The target is small ubiquitin-related modifier (SUMO) from Papaver.

Target sequence: MAGVTNVVKVEANKPDAVEPATHINVKIRSNGNVPEYSFRVKRSAPMKKLMDAYGEASKIDIRTIKFLFDGKLLKPVNTPDQLELEDGDEIQVVEGMIGG

Starting nanobody, numbered sequentially along the chain: QVQLVETGGGLVQPGGSLRLSCAASGFNIEDHRFGWARQVPGKGLEWVSYIYDPDVTGYQDSVKGRFTISRDNAKSTVYLQMNSLKPEDTAVYYCATTPKSSSGYGVPLSWGQGTQVTVSS

Backbone model:
Amino acid sequence: MAGVTNVVKVEANKPDAVEPATHINVKIRSNGNVPEYSFRVKRSAPMKKLMDAYGEASKIDIRTIKFLFDGKLLKPVNTPDQLELEDGDEIQVVEGMIGG
Amino acid sequence: QVQLVETGGGLVQPGGSLRLSCAASGFNIEDHRFGWARQVPGKGLEWVSYIYDPDVTGYQDSVKGRFTISRDNAKSTVYLQMNSLKPEDTAVYYCATTPKSSSGYGVPLSWGQGTQVTVSS
Repeated sequence: MAGVTNVVKVEANKPDAVEPATHINVKIRSNGNVPEYSFRVKRSAPMKKLMDAYGEASKIDIRTIKFLFDGKLLKPVNTPDQLELEDGDEIQVVEGMIGG
Repeated sequence: QVQLVETGGGLVQPGGSLRLSCAASGFNIEDHRFGWARQVPGKGLEWVSYIYDPDVTGYQDSVKGRFTISRDNAKSTVYLQMNSLKPEDTAVYYCATTPKSSSGYGVPLSWGQGTQVTVSS
């Protein structure tokens, strides 16, 4: 049985009910010469976990940097859902305090 | 005290697969985060993969899509599944651990003794 292109689909053959994936992949990018890292994070998990992981992987004291997404400063208590992060998004890291 | 023992290394041809195991003892691994690092001869250590818990895992871009980190808390073991291995993956691989209560700064609390992975024709 082949579906026809773009005709109304029979409801009995709907795809499985798809909830958004519980995890998304994000990249952390710095304008320095550090390796790029990608993280798979649960959408409901606090960003603190990712920030801790990045600091250990990059050997950077995270108290000396800020994490940004679309110009917004990320706080450790934020979750990907609260920040509206989507799979494949990039988080930027900058040195020093921003606004401060 | 905290002890980590890596196993599963060996000689494999390019394109092959290996599964590394990190058996942990002396602590509750649920309270820790883990990582895998590798030492290429004559070079410094580099982080390869990281696991906080099911919520957060991470990979260096050079291994993403080929390597998968996981943990089995009931067996007190962390794994690194390595697929599509390349000669440049040749290194001694170390498992490392840090308490989750520790902020993301500094050197891991403990390391294993390492397991050699050699990828060669």

All structures and binding outcomes here are computed predictions, and none comes from an experiment.

## T98N

What happens when the binder's T98, in CDR3, becomes asparagine? T98N is predicted to bind worse than the starting design, our first reference. The threonine rests against the target's E56 and hydrogen-bonds to it. Asparagine can also donate a hydrogen bond, but perhaps not from the same spot, and the model no longer places the binder reliably.

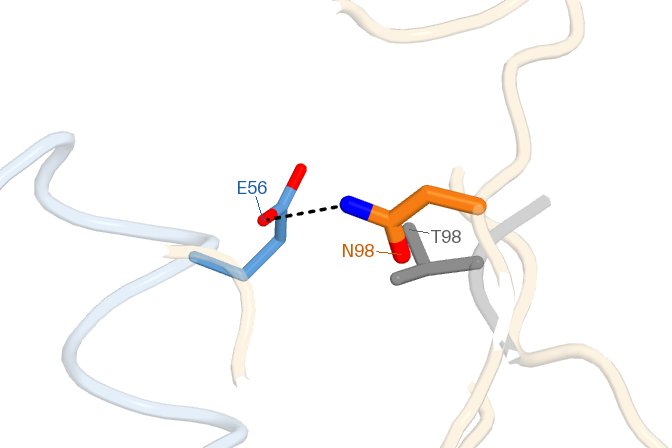
T98N beside the target's E56, with the old side chain in gray, the new one in orange and target residues in blue. Here and below, any dashes link polar atoms that lie close in one sampled model; only those that persist from model to model count as bonds in the text.

## Y52F

How does phenylalanine compare with tyrosine at binder position 52, in CDR2? Y52F is predicted to weaken binding. The tyrosine lies against the target's K49 and D52 and hydrogen-bonds to the aspartate. Phenylalanine lacks the hydroxyl, which may matter beside these charged helix residues, though the candidate's pose is too uncertain to confirm that.

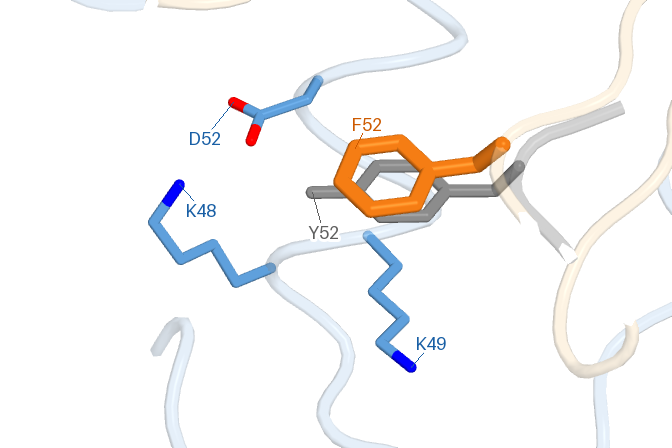
Y52F with the target's K48, K49 and D52.

## Y105R

What does arginine do at CDR3 position 105? The Y105R candidate is predicted to bind far worse. The original tyrosine touches the target's D61, so a positive charge might seem a natural partner. But the target's R63 is also nearby and could repel it. No dependable pose emerges to test this idea.

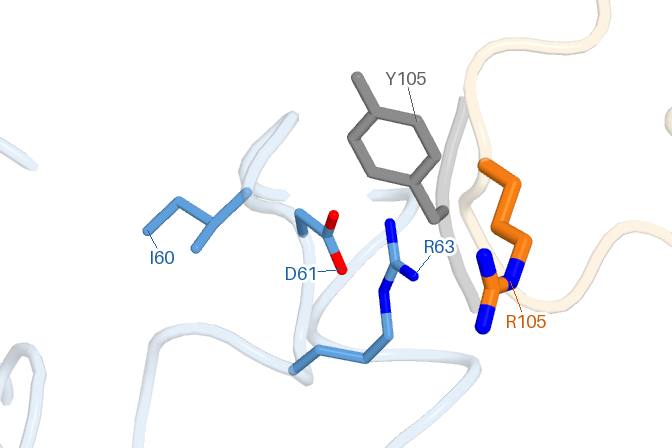
Y105R with the target's I60, D61 and R63.

## T57F+Y59N

How do two CDR2 replacements, T57F+Y59N, fare together? They are predicted to weaken binding. In the reference, the binder's T57 and Y59 pair backbone to backbone with the target's R40 and S38, like neighboring strands in a sheet. New side chains could disturb that pairing indirectly, but the pose is unresolved and neither replacement can be singled out.

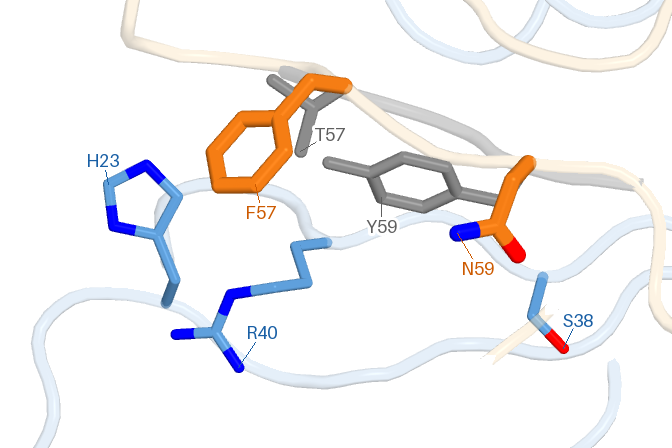
T57F+Y59N with the target's H23, S38 and R40.

## Y50R+D55Q

What about another CDR2 pair, Y50R+D55Q? This candidate is predicted to bind much worse. The binder's Y50 contacts the target's A53 and hydrogen-bonds to its E56, while the binder's D55 forms salt bridges with the target's K42 and K49. The pair removes both a ring and a negative charge. Either loss could hurt, and no trustworthy pose is found.

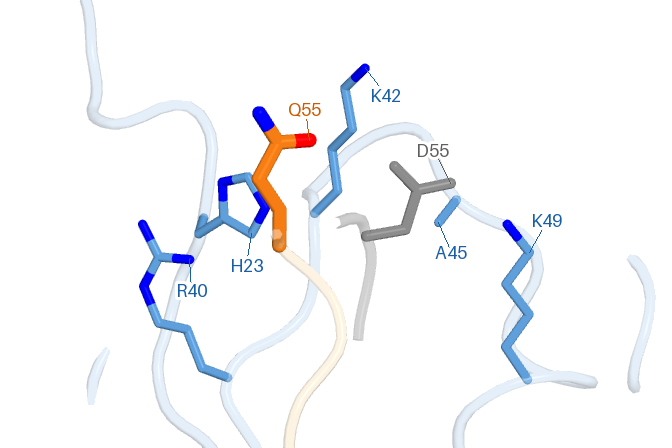
D55Q near the target's K42, A45 and K49, with the candidate overlaid on the earlier design's pose.

## T57R

What is the effect of T57R alone? Predicted binding weakens sharply. The threonine's backbone bonds to the target's R40, so arginine would bring two positive charges together. It also gives up a branched side chain well suited to strands, as phenylalanine did earlier. Both explanations are tentative, since the binder's placement becomes uncertain.

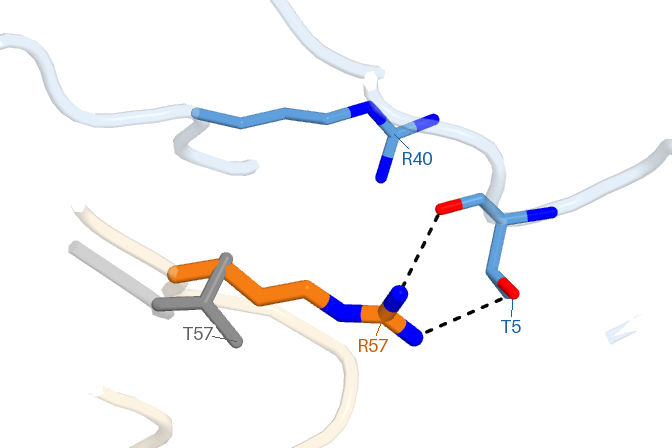
T57R with the target's T5 and R40.

## Y105P

How does proline fare at binder position 105? Y105P is predicted to bind far worse. It removes the ring that meets the target's D61 and restricts the CDR3 backbone, possibly reshaping the loop. The model gives no convincing complex in which to check.

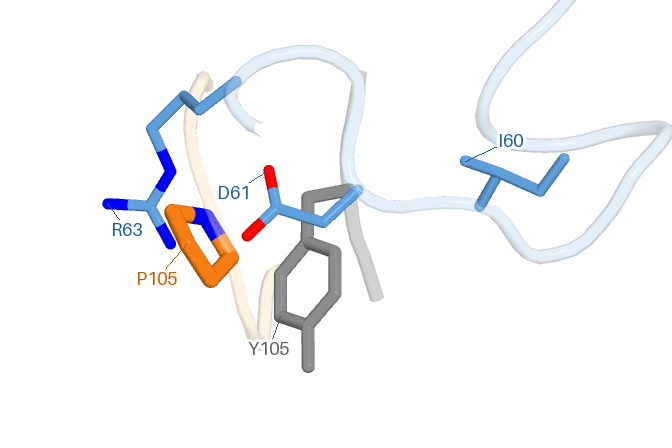
Y105P near the target's I60, D61 and R63, with the candidate superimposed on the earlier design's pose.

## V56L

What does one extra carbon do at CDR2 position 56? V56L is predicted to strengthen binding and becomes the reference. Valine touches the target's V41 and K49. Leucine keeps both and also reaches F39 and L50, apparently filling more of a hydrophobic groove between the target's strand and helix. Elsewhere, the binder's Q60 gains contact with the target's P35, and the binder's Y105 with the target's R63.

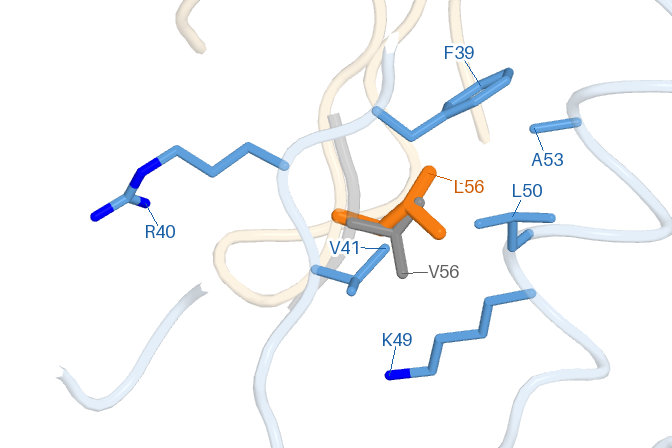
V56L among the target's F39, V41, K49 and L50.

## Y52I+T98R

What follows from changing CDR2 and CDR3 together with Y52I+T98R? Binding is predicted to be far weaker. In the new reference, the binder's Y52 leans on the target's K49, while its T98 only grazes the target's E56. Arginine could in principle pair with that glutamate, but no reliable pose appears, and the two effects cannot be separated.

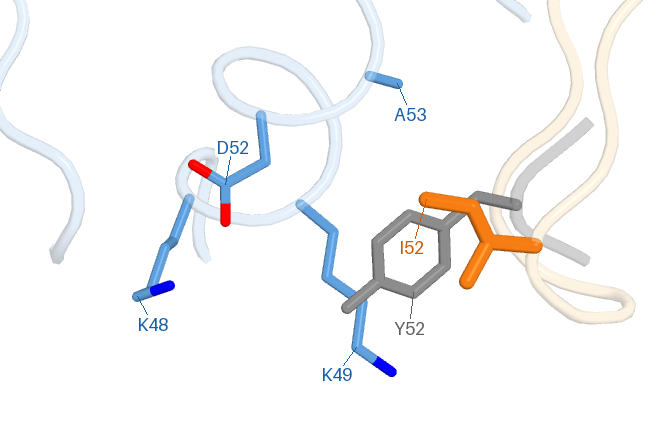
Y52I with the target's K48, K49, D52 and A53.

## L109Y

How does the binder respond to L109Y, in CDR3? It is predicted to bind better, and this candidate takes over as the reference. Leucine has no lasting contact with the target, whereas tyrosine hydrogen-bonds to the target's E56. The added reach and hydroxyl plausibly explain the gain, even though the binder's framework W47 loses its contacts with that same glutamate.

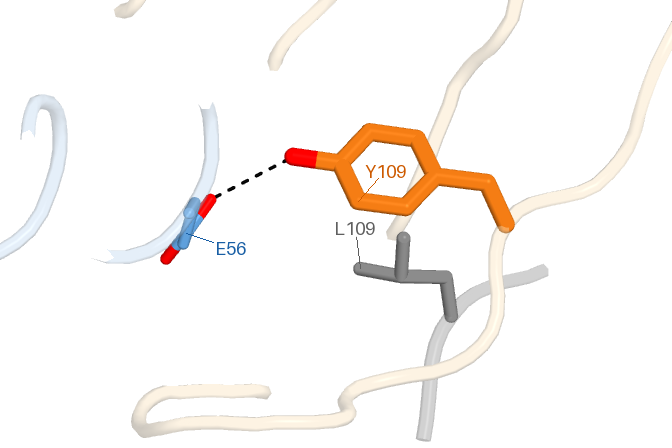
L109Y beside the target's E56.

## Y59I

What changes with Y59I, in CDR2? The replacement is predicted to strengthen binding, so it is carried forward. Isoleucine keeps the backbone hydrogen bond to the target's S38 and adds close contact with that residue. Its branched shape favors strands, which may steady the pairing. The binder's K64 also gains a hydrogen bond to the target's S38, and the binder's Y52 now touches the target's A53.

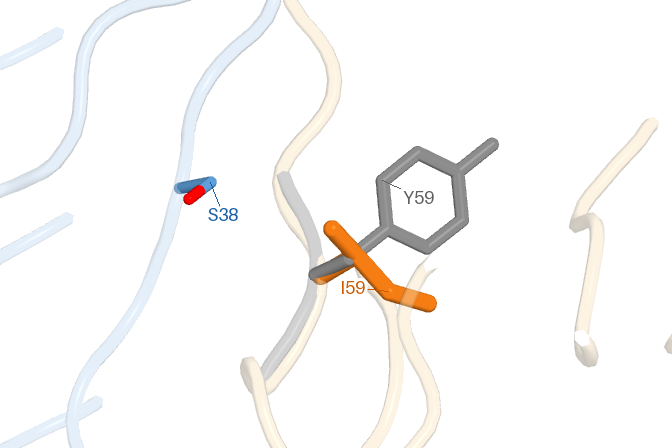
Y59I beside the target's S38.

## K100L

Does swapping charge for a hydrophobic side chain matter at CDR3 position 100? K100L is predicted to bind about as well as the reference, which stays in place. Neither lysine nor leucine makes steady contact with the target, which probably explains the indifference.

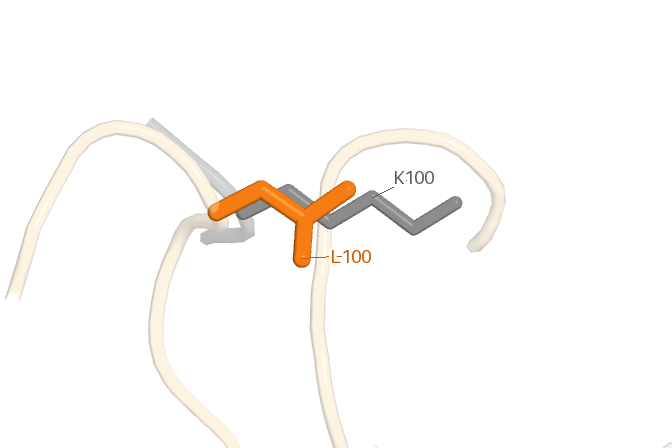
K100L, with no target residue close enough to draw.

## L56D

What happens with aspartate at binder position 56? L56D is predicted to weaken binding severely. Leucine nestles among the target's F39, V41, K49 and L50. Aspartate might pair with the lysine, but burying a charge beside the other three would be costly. The pose becomes unreliable, consistent with a groove that prefers hydrocarbon.

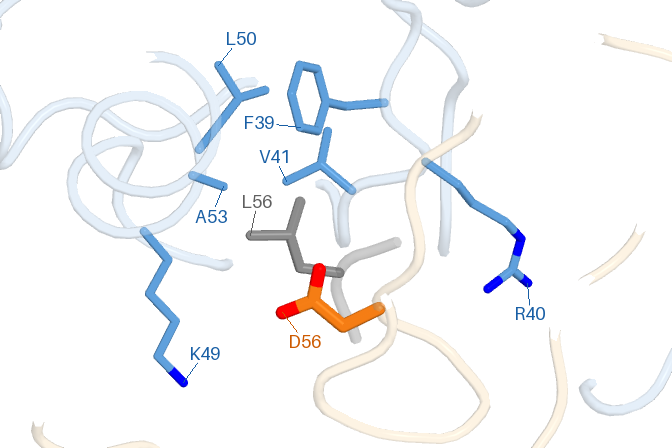
L56D near the target's F39, V41, K49 and L50, with the candidate overlaid on the earlier design's pose.

## Y52G

What if the binder's Y52 becomes glycine? Y52G is predicted to bind far worse. Tyrosine covers the target's K49 and A53, while glycine holds no stable contact. The binder's L56 also loses touch with the target's V41, suggesting that the ring supports neighboring contacts. Since phenylalanine also fell short, the whole tyrosine side chain seems to matter.

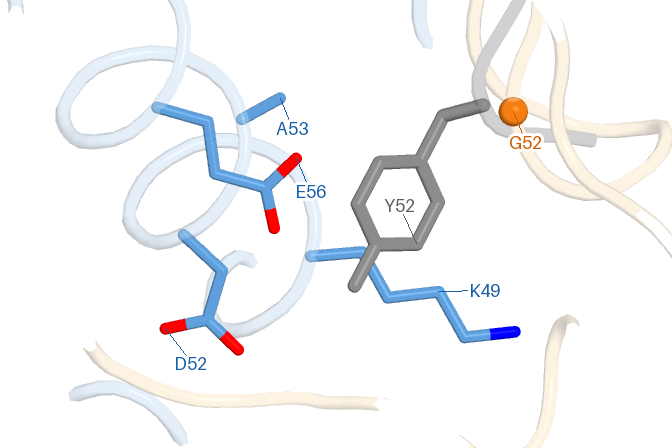
Y52G with the target's K49, D52, A53 and E56.

## G104E

How does glutamate fare in place of CDR3's glycine 104? G104E is predicted to weaken binding. Glycine's backbone hydrogen-bonds to the target's E56, which the new side chain only brushes. Added bulk and a negative charge near the target's D52 and E56 may push the loop away. The binder's Y50, Y52 and Y105 also lose contact with the target's A53, K49 and K59, respectively.

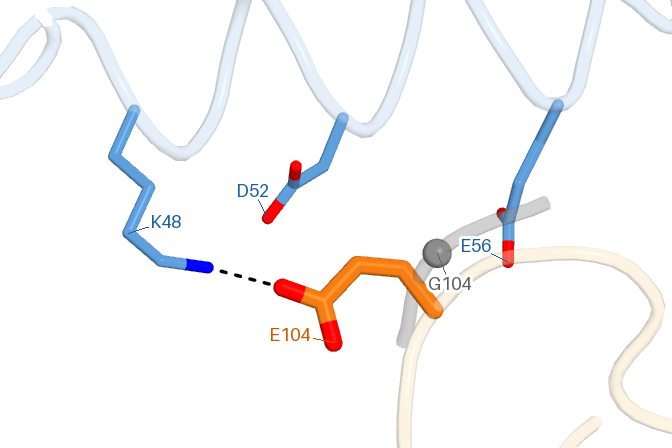
G104E with the target's K48, D52 and E56.

## P54E+Y105N

What comes of P54E+Y105N, in CDR2 and CDR3? The pair is predicted to bind better and becomes the reference. The binder's P54 scarcely meets the target's H23, while glutamate makes a backbone hydrogen bond to it. The binder's Y105 lies against the target's K59, I60 and D61, while asparagine only skims that loop, so the ring is evidently dispensable in this combination.

Among other shifts, the binder's D55 gains a salt bridge with the target's K49, and the binder's Y109 loses its bond to the target's E56. Neither replacement is tested alone, so the credit belongs to the pair.

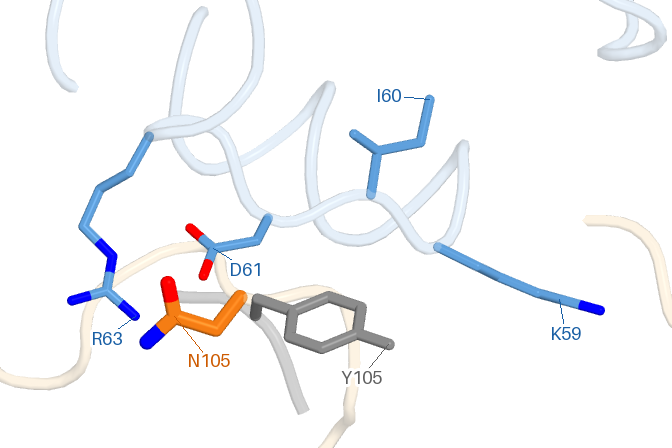
Y105N with the target's K59, I60, D61 and R63.

## I59Y

What does returning to tyrosine at binder position 59 do? I59Y is predicted to bind worse. The backbone bond to the target's S38 survives, but the close contact with it goes, as does a backbone hydrogen bond between the binder's W47 and the target's Y37. This reversal supports the earlier preference for isoleucine.

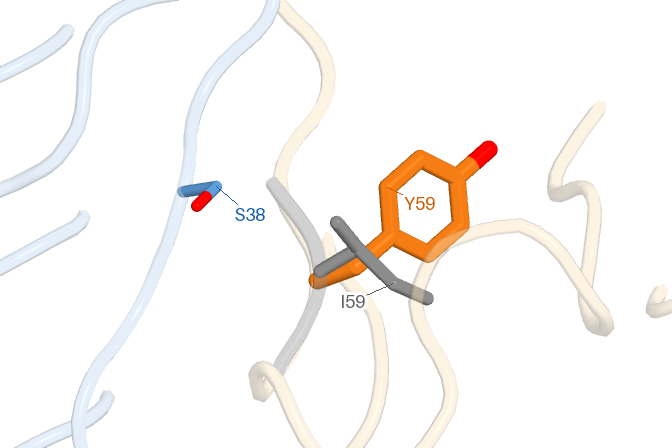
I59Y beside the target's S38.

## R33K

How does lysine compare with arginine at CDR1 position 33? R33K is predicted to weaken binding. Arginine forms salt bridges with the target's D52 and E56, whereas lysine keeps only E56, probably because its smaller charged tip cannot span both. The binder's D55 also loses its bridge to the target's K49. New hydrogen bonds from the binder's D55 and Y109 apparently do not compensate.

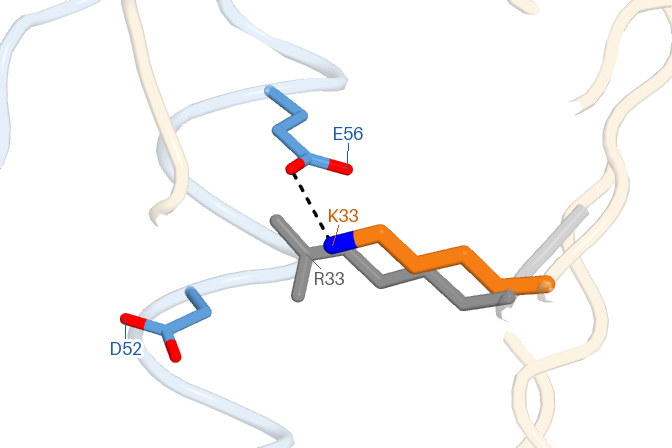
R33K with the target's D52 and E56.

## The resulting design

The best design carries P54E+V56L+Y59I+Y105N+L109Y. It is predicted to bind far better than the starting nanobody, with a confidently modelled interface.

Final sequence: QVQLVETGGGLVQPGGSLRLSCAASGFNIEDHRFGWARQVPGKGLEWVSYIYDEDLTGIQDSVKGRFTISRDNAKSTVYLQMNSLKPEDTAVYYCATTPKSSSGNGVPYSWGQGTQVTVSS

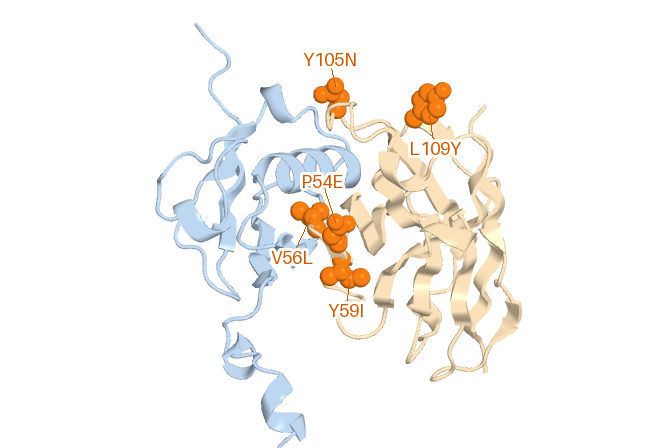
The final complex, with the target in pale blue, the binder in pale orange and side chains that differ from the start as orange spheres.

The predictions favor a binder that pairs its backbone with the target's E36, S38, R40 and K42, using binder positions 61, 59, 57 and 55. Branched side chains suit the middle of this stretch, with threonine at 57 and isoleucine at 59. Beside it, leucine at 56 fills the groove lined by the target's F39, V41, K49 and L50.

Along the target's helix, the predictions favor complementary charges and aromatic cover. The binder's R33 bridges the target's D52 and E56, and the binder's D53 and D55 meet the target's K49. The binder's W47, Y50 and Y52 lie against the helix, with a small hydrogen-bonding threonine at 98 and glycine at 104. Tyrosine is favored at 109, although its hydrogen bond does not persist, and E54 and N105 are supported only together.

The predictions argue against aspartate at binder position 56, arginine at 57, glutamate at 104, arginine or proline at 105, and trimming R33 or Y52.